The binder, an antibody Fv, covered a surface of a MoaD/ThiS family protein from a Thorarchaeota archaeon that combined hydrophobic strand residues, charged side chains and the beginning of a glycine-rich tail. All structures and binding effects described here were predicted by a model, and none should be taken as an experimental result.

Target sequence: MRVQVKLYATLREYAAPDNEIGASFEVQLIGNALEDLFKQLGFGMERAKIVMINGGSVVDLSTQLNEDDLVLIFPPVGGGVV

Starting design: VH: QVQLQHSGGGLEQPGGSLRISCAASGFTVSDYYMSWVRQAPGKGLQWVSTISDDGSRTHYADSVRGRFTVSRDTSKNMVYLQMNSLRVEDTALYYCVKEESNDAFWGQGTLVTVSS VL: DIQMTQSPATLSVSPGETVTLSCRASQSIFFMVAWYRHKAGQAPMILVSGANKRASGAPARFSGSGYGTEFTLTITSLQSEDFAVYYCLQLLEFPFTFGQGTKVEVK

A model of the two together, with the target as the first chain:
Amino acid sequence: MRVQVKLYATLREYAAPDNEIGASFEVQLIGNALEDLFKQLGFGMERAKIVMINGGSVVDLSTQLNEDDLVLIFPPVGGGVV
Amino acid sequence: QVQLQHSGGGLEQPGGSLRISCAASGFTVSDYYMSWVRQAPGKGLQWVSTISDDGSRTHYADSVRGRFTVSRDTSKNMVYLQMNSLRVEDTALYYCVKEESNDAFWGQGTLVTVSS
Amino acid sequence: DIQMTQSPATLSVSPGETVTLSCRASQSIFFMVAWYRHKAGQAPMILVSGANKRASGAPARFSGSGYGTEFTLTITSLQSEDFAVYYCLQLLEFPFTFGQGTKVEVK
Repeated sequence: MRVQVKLYATLREYAAPDNEIGASFEVQLIGNALEDLFKQLGFGMERAKIVMINGGSVVDLSTQLNEDDLVLIFPPVGGGVV
Repeated sequence: QVQLQHSGGGLEQPGGSLRISCAASGFTVSDYYMSWVRQAPGKGLQWVSTISDDGSRTHYADSVRGRFTVSRDTSKNMVYLQMNSLRVEDTALYYCVKEESNDAFWGQGTLVTVSS
Repeated sequence: DIQMTQSPATLSVSPGETVTLSCRASQSIFFMVAWYRHKAGQAPMILVSGANKRASGAPARFSGSGYGTEFTLTITSLQSEDFAVYYCLQLLEFPFTFGQGTKVEVK
């Protein structure tokens, strides 16, 4: 399935190589769960404080994704970066 | 206890170079993102640079990109900022910062003065 | 770059008062904001991260709020050590940017 992903701050190192700041990028997801997306992006949930799917916050890795979902992923927020 | 001991600050001329250092104790620098933040006299705080926990990524403020290099020596538990092509505007107190989830720990800073 | 604008620039208050400091982002940063207290001659101290999460060393009188572009820091019952400069910091995107600061001074 196809999903749109936005990665912020330190997580941008896992984005598509040509992805511009503030832009989403497309992922052709193998599988259908949020966990599958994390595996395909190359980082674990420990690097993600908050995940939003179509504007709703999510914490469960088994959450099912749908075609053209917009997935925003934020790192843990400190005084600095994680 | 976490401590960040600064060294290497001093006086330089415009166009000169200087390396400032941050010695960490109480934690391993390769487990954390580390940042440099500066404050010019009479001004606010400005983020300068960040190095990732595995050292593979570095980030810079536009005003220092291409002139400053953040690095580390994990065997000595040290973080460095190499400052080349110094400008008067680089005059500031430079802080080393240990970054954590929901927290940050700052050293006391080292003064860099750039003047002719 | 994301600009952070703080208000007021200076706040003159008495010990024991409750104050609210404001920070506005030039675009949505969601919750990706931290607050700092900077006392003269000392290192900056983080008070709040993630808009509303008090840092481990921060006194309970500090609380943060906001989402999107508008953020506040509230200090209840001001203590002598709270007369300082306060900064907000956005952590959404590089380059990370501080606000210009709010000076809290004794009346």

Numbering runs sequentially along each chain rather than following an antibody scheme. Binder residues are marked VH or VL, and all others belong to the target.

The first round placed glutamate at VH Asp103, a CDR-H3 residue with no steady target contact. The variant was predicted to bind more weakly, and the starting design remained the parent sequence. No reliable pose emerged, and the contacts did not explain the loss.

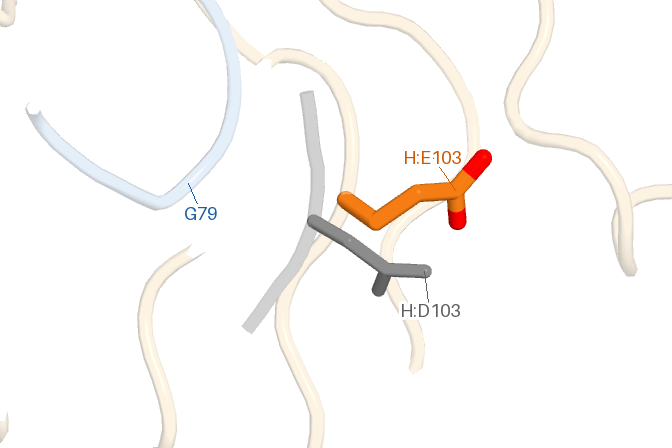
Glutamate in place of VH Asp103 near target Gly79, with the old side chain gray, the new one orange and the target blue. Here and below, any dashes link polar atoms that lie close in one sampled model; the discussion ignores those that don't recur across predictions.

The second round put tyrosine in place of VH Glu99, which grazed Gly79 and Gly80, threonine in place of VL Gly50, which grazed Val77, and tyrosine in place of VL Leu91, which packed against Val77. Tighter binding was predicted, and this became the parent sequence. VH Tyr99 lay against Val77 and Gly78, VL Tyr91 against Pro76 and Val77, and VL Thr50 just reached Lys49 and Ile50. Nearby, VH Ser101 gained a hydrogen bond to Lys49. The rings probably enclosed the tail better, although no substitution could be credited alone.

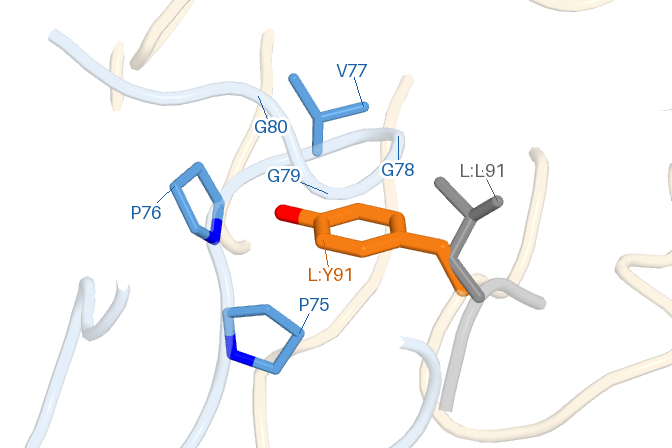
Tyrosine in place of VL Leu91, with target Pro75 through Gly80.

Serine was next tried in place of VH Tyr33, a CDR-H1 residue resting on Thr10, Gly79 and Gly80. Predicted binding weakened. Serine hydrogen-bonded to the Gly78 backbone and touched Gly79, but apparently could not replace a ring spanning helix and tail.

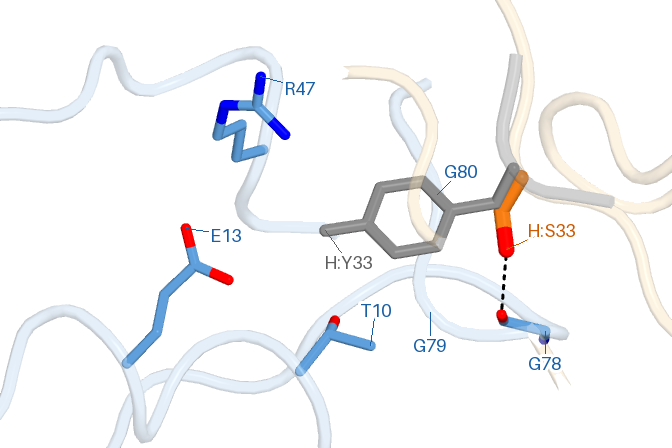
Serine in place of VH Tyr33, with target Thr10, Glu13, Arg47 and Gly78 through Gly80.

The fourth round combined leucine in place of VH Tyr33, tyrosine in place of VH Asp53, the salt-bridge partner of Arg47, and isoleucine in place of VL Phe31, which covered Ile50, Met52 and Phe74. This design was predicted to bind far more weakly and could not be placed with confidence. Losing two rings and a charge pair together was a plausible cause.

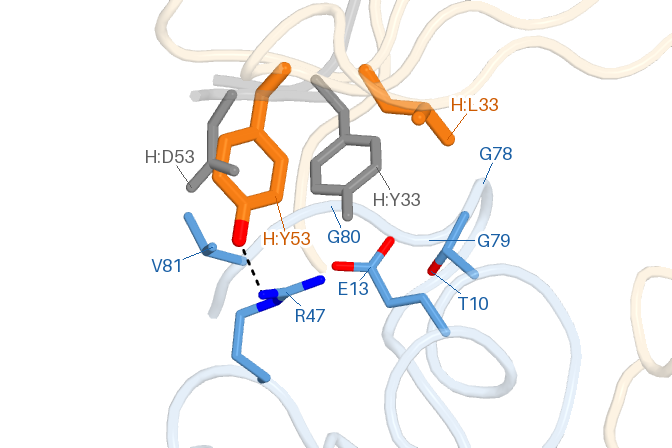
Leucine in place of VH Tyr33 and tyrosine in place of VH Asp53, near target Thr10, Glu13 and Arg47.

In the fifth round, aspartate took the place of VH Ser101, the CDR-H3 residue hydrogen-bonded to Lys49. The variant was predicted to bind far more tightly and was carried forward. Aspartate formed a salt bridge with Lys49 and packed against Val82. A carboxylate offers lysine an opposite charge as well as hydrogen bonds, which likely accounted for the gain.

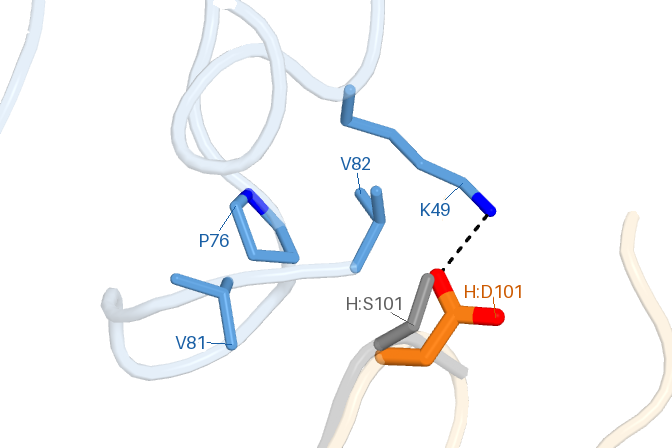
Aspartate in place of VH Ser101, with target Lys49, Pro76, Val81 and Val82.

Phenylalanine in place of that VH Asp101 was then paired with tryptophan in place of VL Met32, which contacted Phe74 and Pro75. Much weaker binding was predicted, with no dependable pose. The salt bridge could no longer form, and tryptophan may also have crowded the interface.

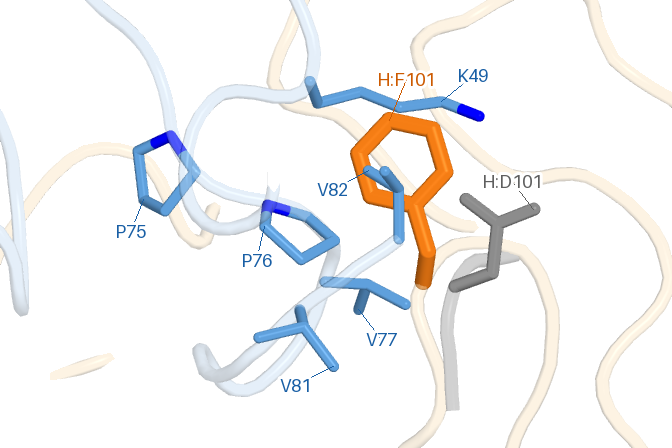
Phenylalanine in place of VH Asp101, overlaid on the parent pose near target Lys49 and Val82.

The seventh round tested methionine in place of VL Tyr91, the CDR-L3 residue against Val77. It was predicted to bind more weakly. Methionine reached Val77 and Gly78, but VH Tyr99 lost Val77, suggesting that the VL ring had helped hold the valine against both chains.

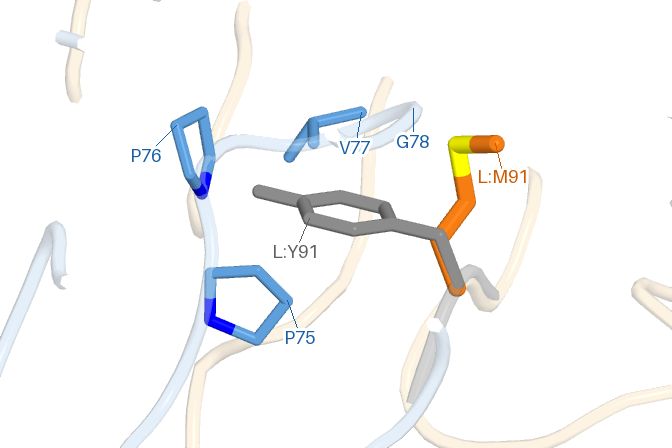
Methionine in place of VL Tyr91, with target Pro75 through Gly78.

The eighth round introduced phenylalanine in place of VH Tyr33, then on Thr10 and Gly78 through Gly80, and tyrosine in place of VL Phe94, on Ala9 and Thr10. It also put phenylalanine in place of VL Leu92, which touched Tyr8 and Phe74 and shared a backbone hydrogen bond with Ala9. Predicted binding fell sharply. Without a reliable pose, the lost hydroxyl could not be distinguished from the added bulk as the cause.

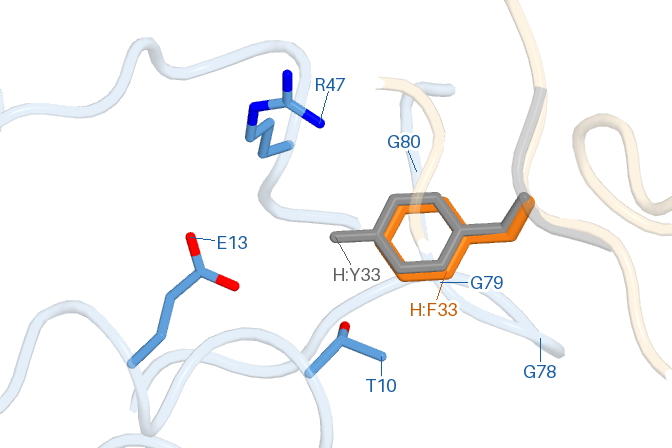
Phenylalanine in place of VH Tyr33, overlaid on the parent pose near target Thr10, Glu13 and Gly78 through Gly80.

Next came threonine in place of VH Asn102, which hydrogen-bonded to Lys49, and proline in place of VL Phe31, on Ile50, Met52 and Phe74. The pair was predicted to bind more weakly. Threonine only brushed Lys49 and Val77, and proline only Ile50, so both were probably too short. New contacts from VL Tyr67 to Met52 and VL Glu93 to Tyr8 did not appear to compensate.

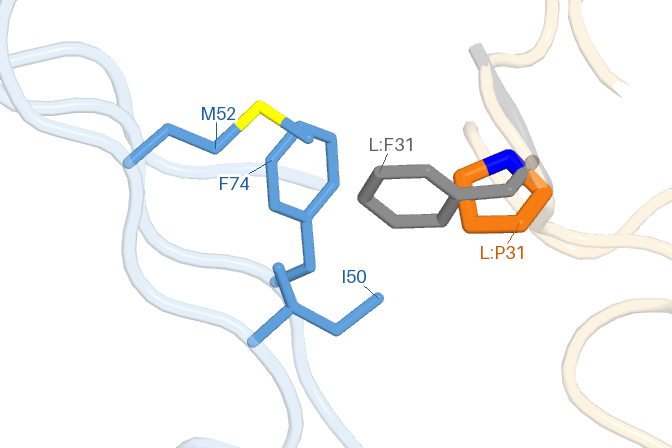
Proline in place of VL Phe31, with target Ile50, Met52 and Phe74.

The tenth round put histidine in place of VH Arg57, which lay against Glu13 from CDR-H2, and aspartate in place of VH Glu100, which had no steady contact. Predicted to bind more tightly, this design became the parent sequence. VH His57 stayed against Glu13, while VH Asp100 remained without a steady partner. VH Tyr33 now packed against Glu13, and VH His59 hydrogen-bonded to it. The smaller histidine may have let these neighbors approach, but the two substitutions were not tested separately.

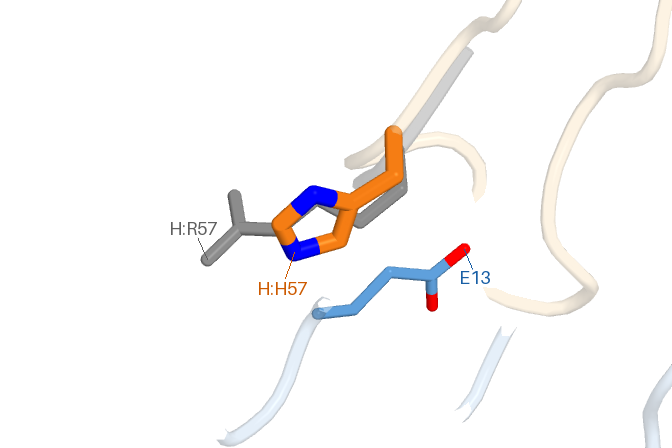
Histidine in place of VH Arg57, with target Glu13.

Arginine in place of VH Tyr99, on Val77 and Gly78, was then combined with leucine in place of VL Phe31, on the hydrophobic strand residues. The prediction was for far weaker binding, and the pose was uncertain. Both sites lost a ring, and a charged side chain presumably suited Val77 poorly.

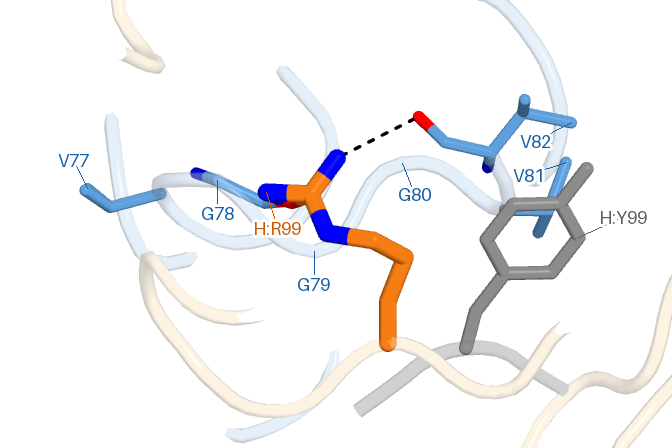
Arginine in place of VH Tyr99, with target Val77 through Val82.

The twelfth round brought arginine in place of VH Asp53, paired with Arg47, glutamine in place of VL Met32, on Phe74 and Pro75, and isoleucine in place of VL Phe96, on Ala9. This variant was predicted to bind much more weakly. Glutamine kept Phe74 and hydrogen-bonded to the Pro75 backbone, but isoleucine made no steady contact. VH Arg53 sat against the like-charged Arg47, and VH Tyr33 gained a hydrogen bond to Arg47 while losing its packing on Glu13, Gly78 and Gly80. Repulsion probably contributed.

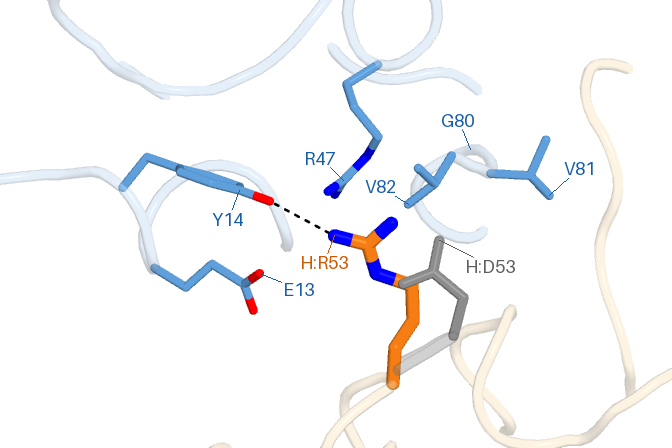
Arginine in place of VH Asp53, with target Glu13, Arg47 and Gly80 through Val82.

Another round used isoleucine in place of VH Asn102, bonded to Lys49, histidine in place of VL Phe30, on Tyr8, Leu72 and Phe74, and phenylalanine in place of VL Glu93, on Ile21. Modelled binding was far weaker, and no convincing pose was found. Isoleucine cannot hydrogen-bond through its side chain, and histidine may have been too polar for the hydrophobic patch.

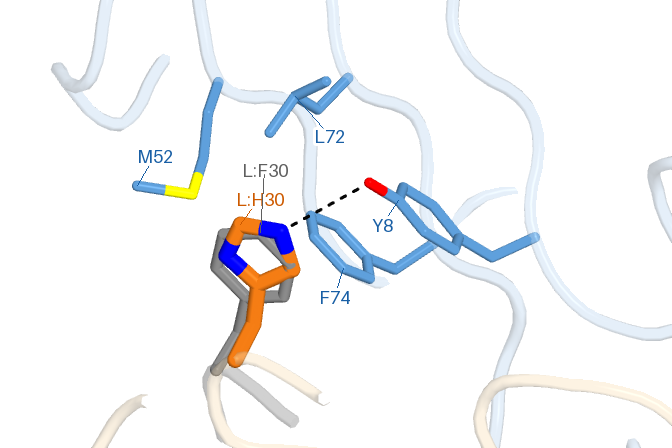
Histidine in place of VL Phe30, with target Tyr8, Met52, Leu72 and Phe74.

The fourteenth round put isoleucine in place of both VH Asp103, which grazed Val77, and VH Tyr33, which spanned Thr10, Glu13 and the tail glycines and hydrogen-bonded to Glu13. It was predicted to bind far more weakly. The pose shifted, leaving VH Ile33 on Thr10 and Val81 and VH Ile103 just touching Gly78. The VH Asp101 salt bridge broke and VH Asp54 approached the like-charged Glu13, both likely costs.

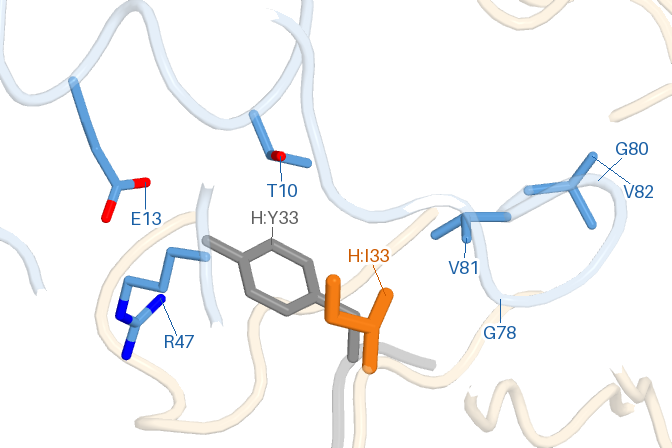
Isoleucine in place of VH Tyr33, with target Thr10, Glu13, Arg47 and Val81.

Serine was then tested alone in place of VH Tyr99, on Val77 and Gly78. A large drop in binding was predicted. Serine retained only Gly78, VH Tyr33 stopped packing against Glu13 and Gly78, and VH His59 lost its hydrogen bond. The ring thus seemed to support contacts beyond its own.

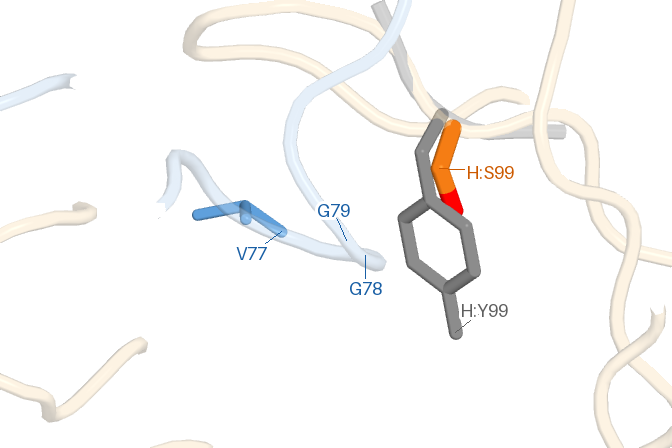
Serine in place of VH Tyr99, with target Val77 through Gly79.

The sixteenth round tried methionine in place of VH Tyr33, between Glu13, Thr10 and the tail. Binding was predicted to be much weaker. Methionine kept Thr10 and the glycines but not Glu13, which exchanged its hydrogen bond with VH His59 for one with VH His57 and lay near VH Asp54. Hydrophobic packing alone appeared insufficient here.

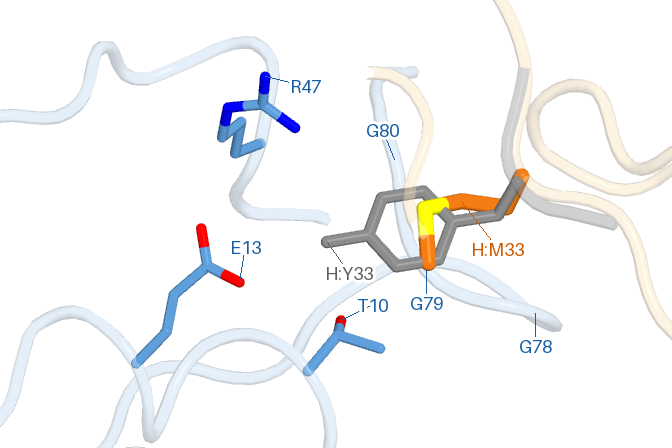
Methionine in place of VH Tyr33, with target Thr10, Glu13, Arg47 and Gly78 through Gly80.

Serine in place of VL Tyr91, against Val77, followed. This variant was predicted to bind more weakly. Serine only skimmed Ala9, Val77 and Gly78, and both VH Tyr99 and VL Ser49 lost Val77. As with methionine, removing the ring seemed to loosen the valine's enclosure.

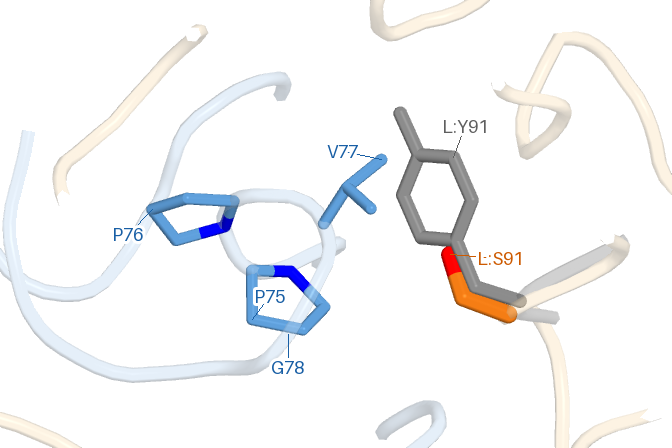
Serine in place of VL Tyr91, with target Pro75 through Gly78.

The eighteenth round put glutamine in place of VH Tyr99 and histidine in place of VL Tyr91, both neighbors of Val77, and tyrosine in place of VL Phe31, on Ile50, Met52 and Phe74. Far weaker binding was predicted. Histidine kept Val77, but glutamine retained only Gly78 and tyrosine only Ile50, while the Glu13 contacts rearranged. Added polarity probably suited these nonpolar sites poorly, though the individual effects were not resolved.

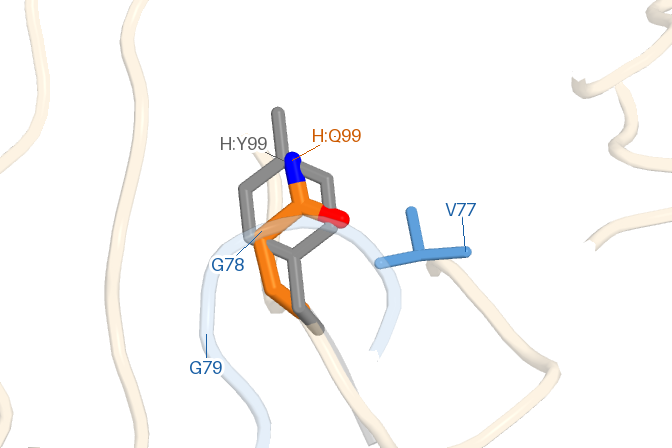
Glutamine in place of VH Tyr99, with target Val77 through Gly79.

The best design was therefore that of the tenth round, carrying VH His57, Tyr99, Asp100 and Asp101 and VL Thr50 and Tyr91. It was predicted to bind far more tightly than the starting design, with a confidently modelled interface.

Final design: VH: QVQLQHSGGGLEQPGGSLRISCAASGFTVSDYYMSWVRQAPGKGLQWVSTISDDGSHTHYADSVRGRFTVSRDTSKNMVYLQMNSLRVEDTALYYCVKYDDNDAFWGQGTLVTVSS VL: DIQMTQSPATLSVSPGETVTLSCRASQSIFFMVAWYRHKAGQAPMILVSTANKRASGAPARFSGSGYGTEFTLTITSLQSEDFAVYYCLQYLEFPFTFGQGTKVEVK

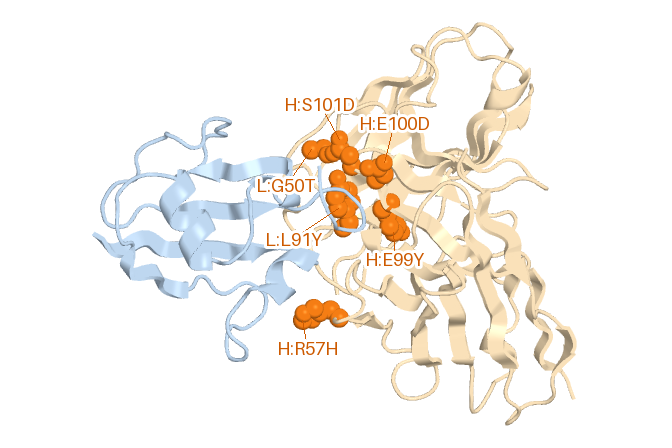
The final complex, with the target pale blue, the binder pale orange and the side chains that differ from the start as orange spheres.

Overall, the predictions favored tyrosines at VH 99 and VL 91 around Val77, and at VH 33, where a ring covered Thr10 and the tail glycines while hydrogen-bonding to Glu13. Lys49 was best met by VH Asp101 alongside VH Asn102. On evidence from combined substitutions, they also favored VH Asp53 opposite Arg47, VH His57 beside Glu13, and phenylalanines at VL 30 and 31 over Tyr8, Ile50, Met52, Leu72 and Phe74. They disfavored replacing these rings with smaller or more polar side chains, removing the partners of Lys49, and bringing like charges near Arg47 or Glu13.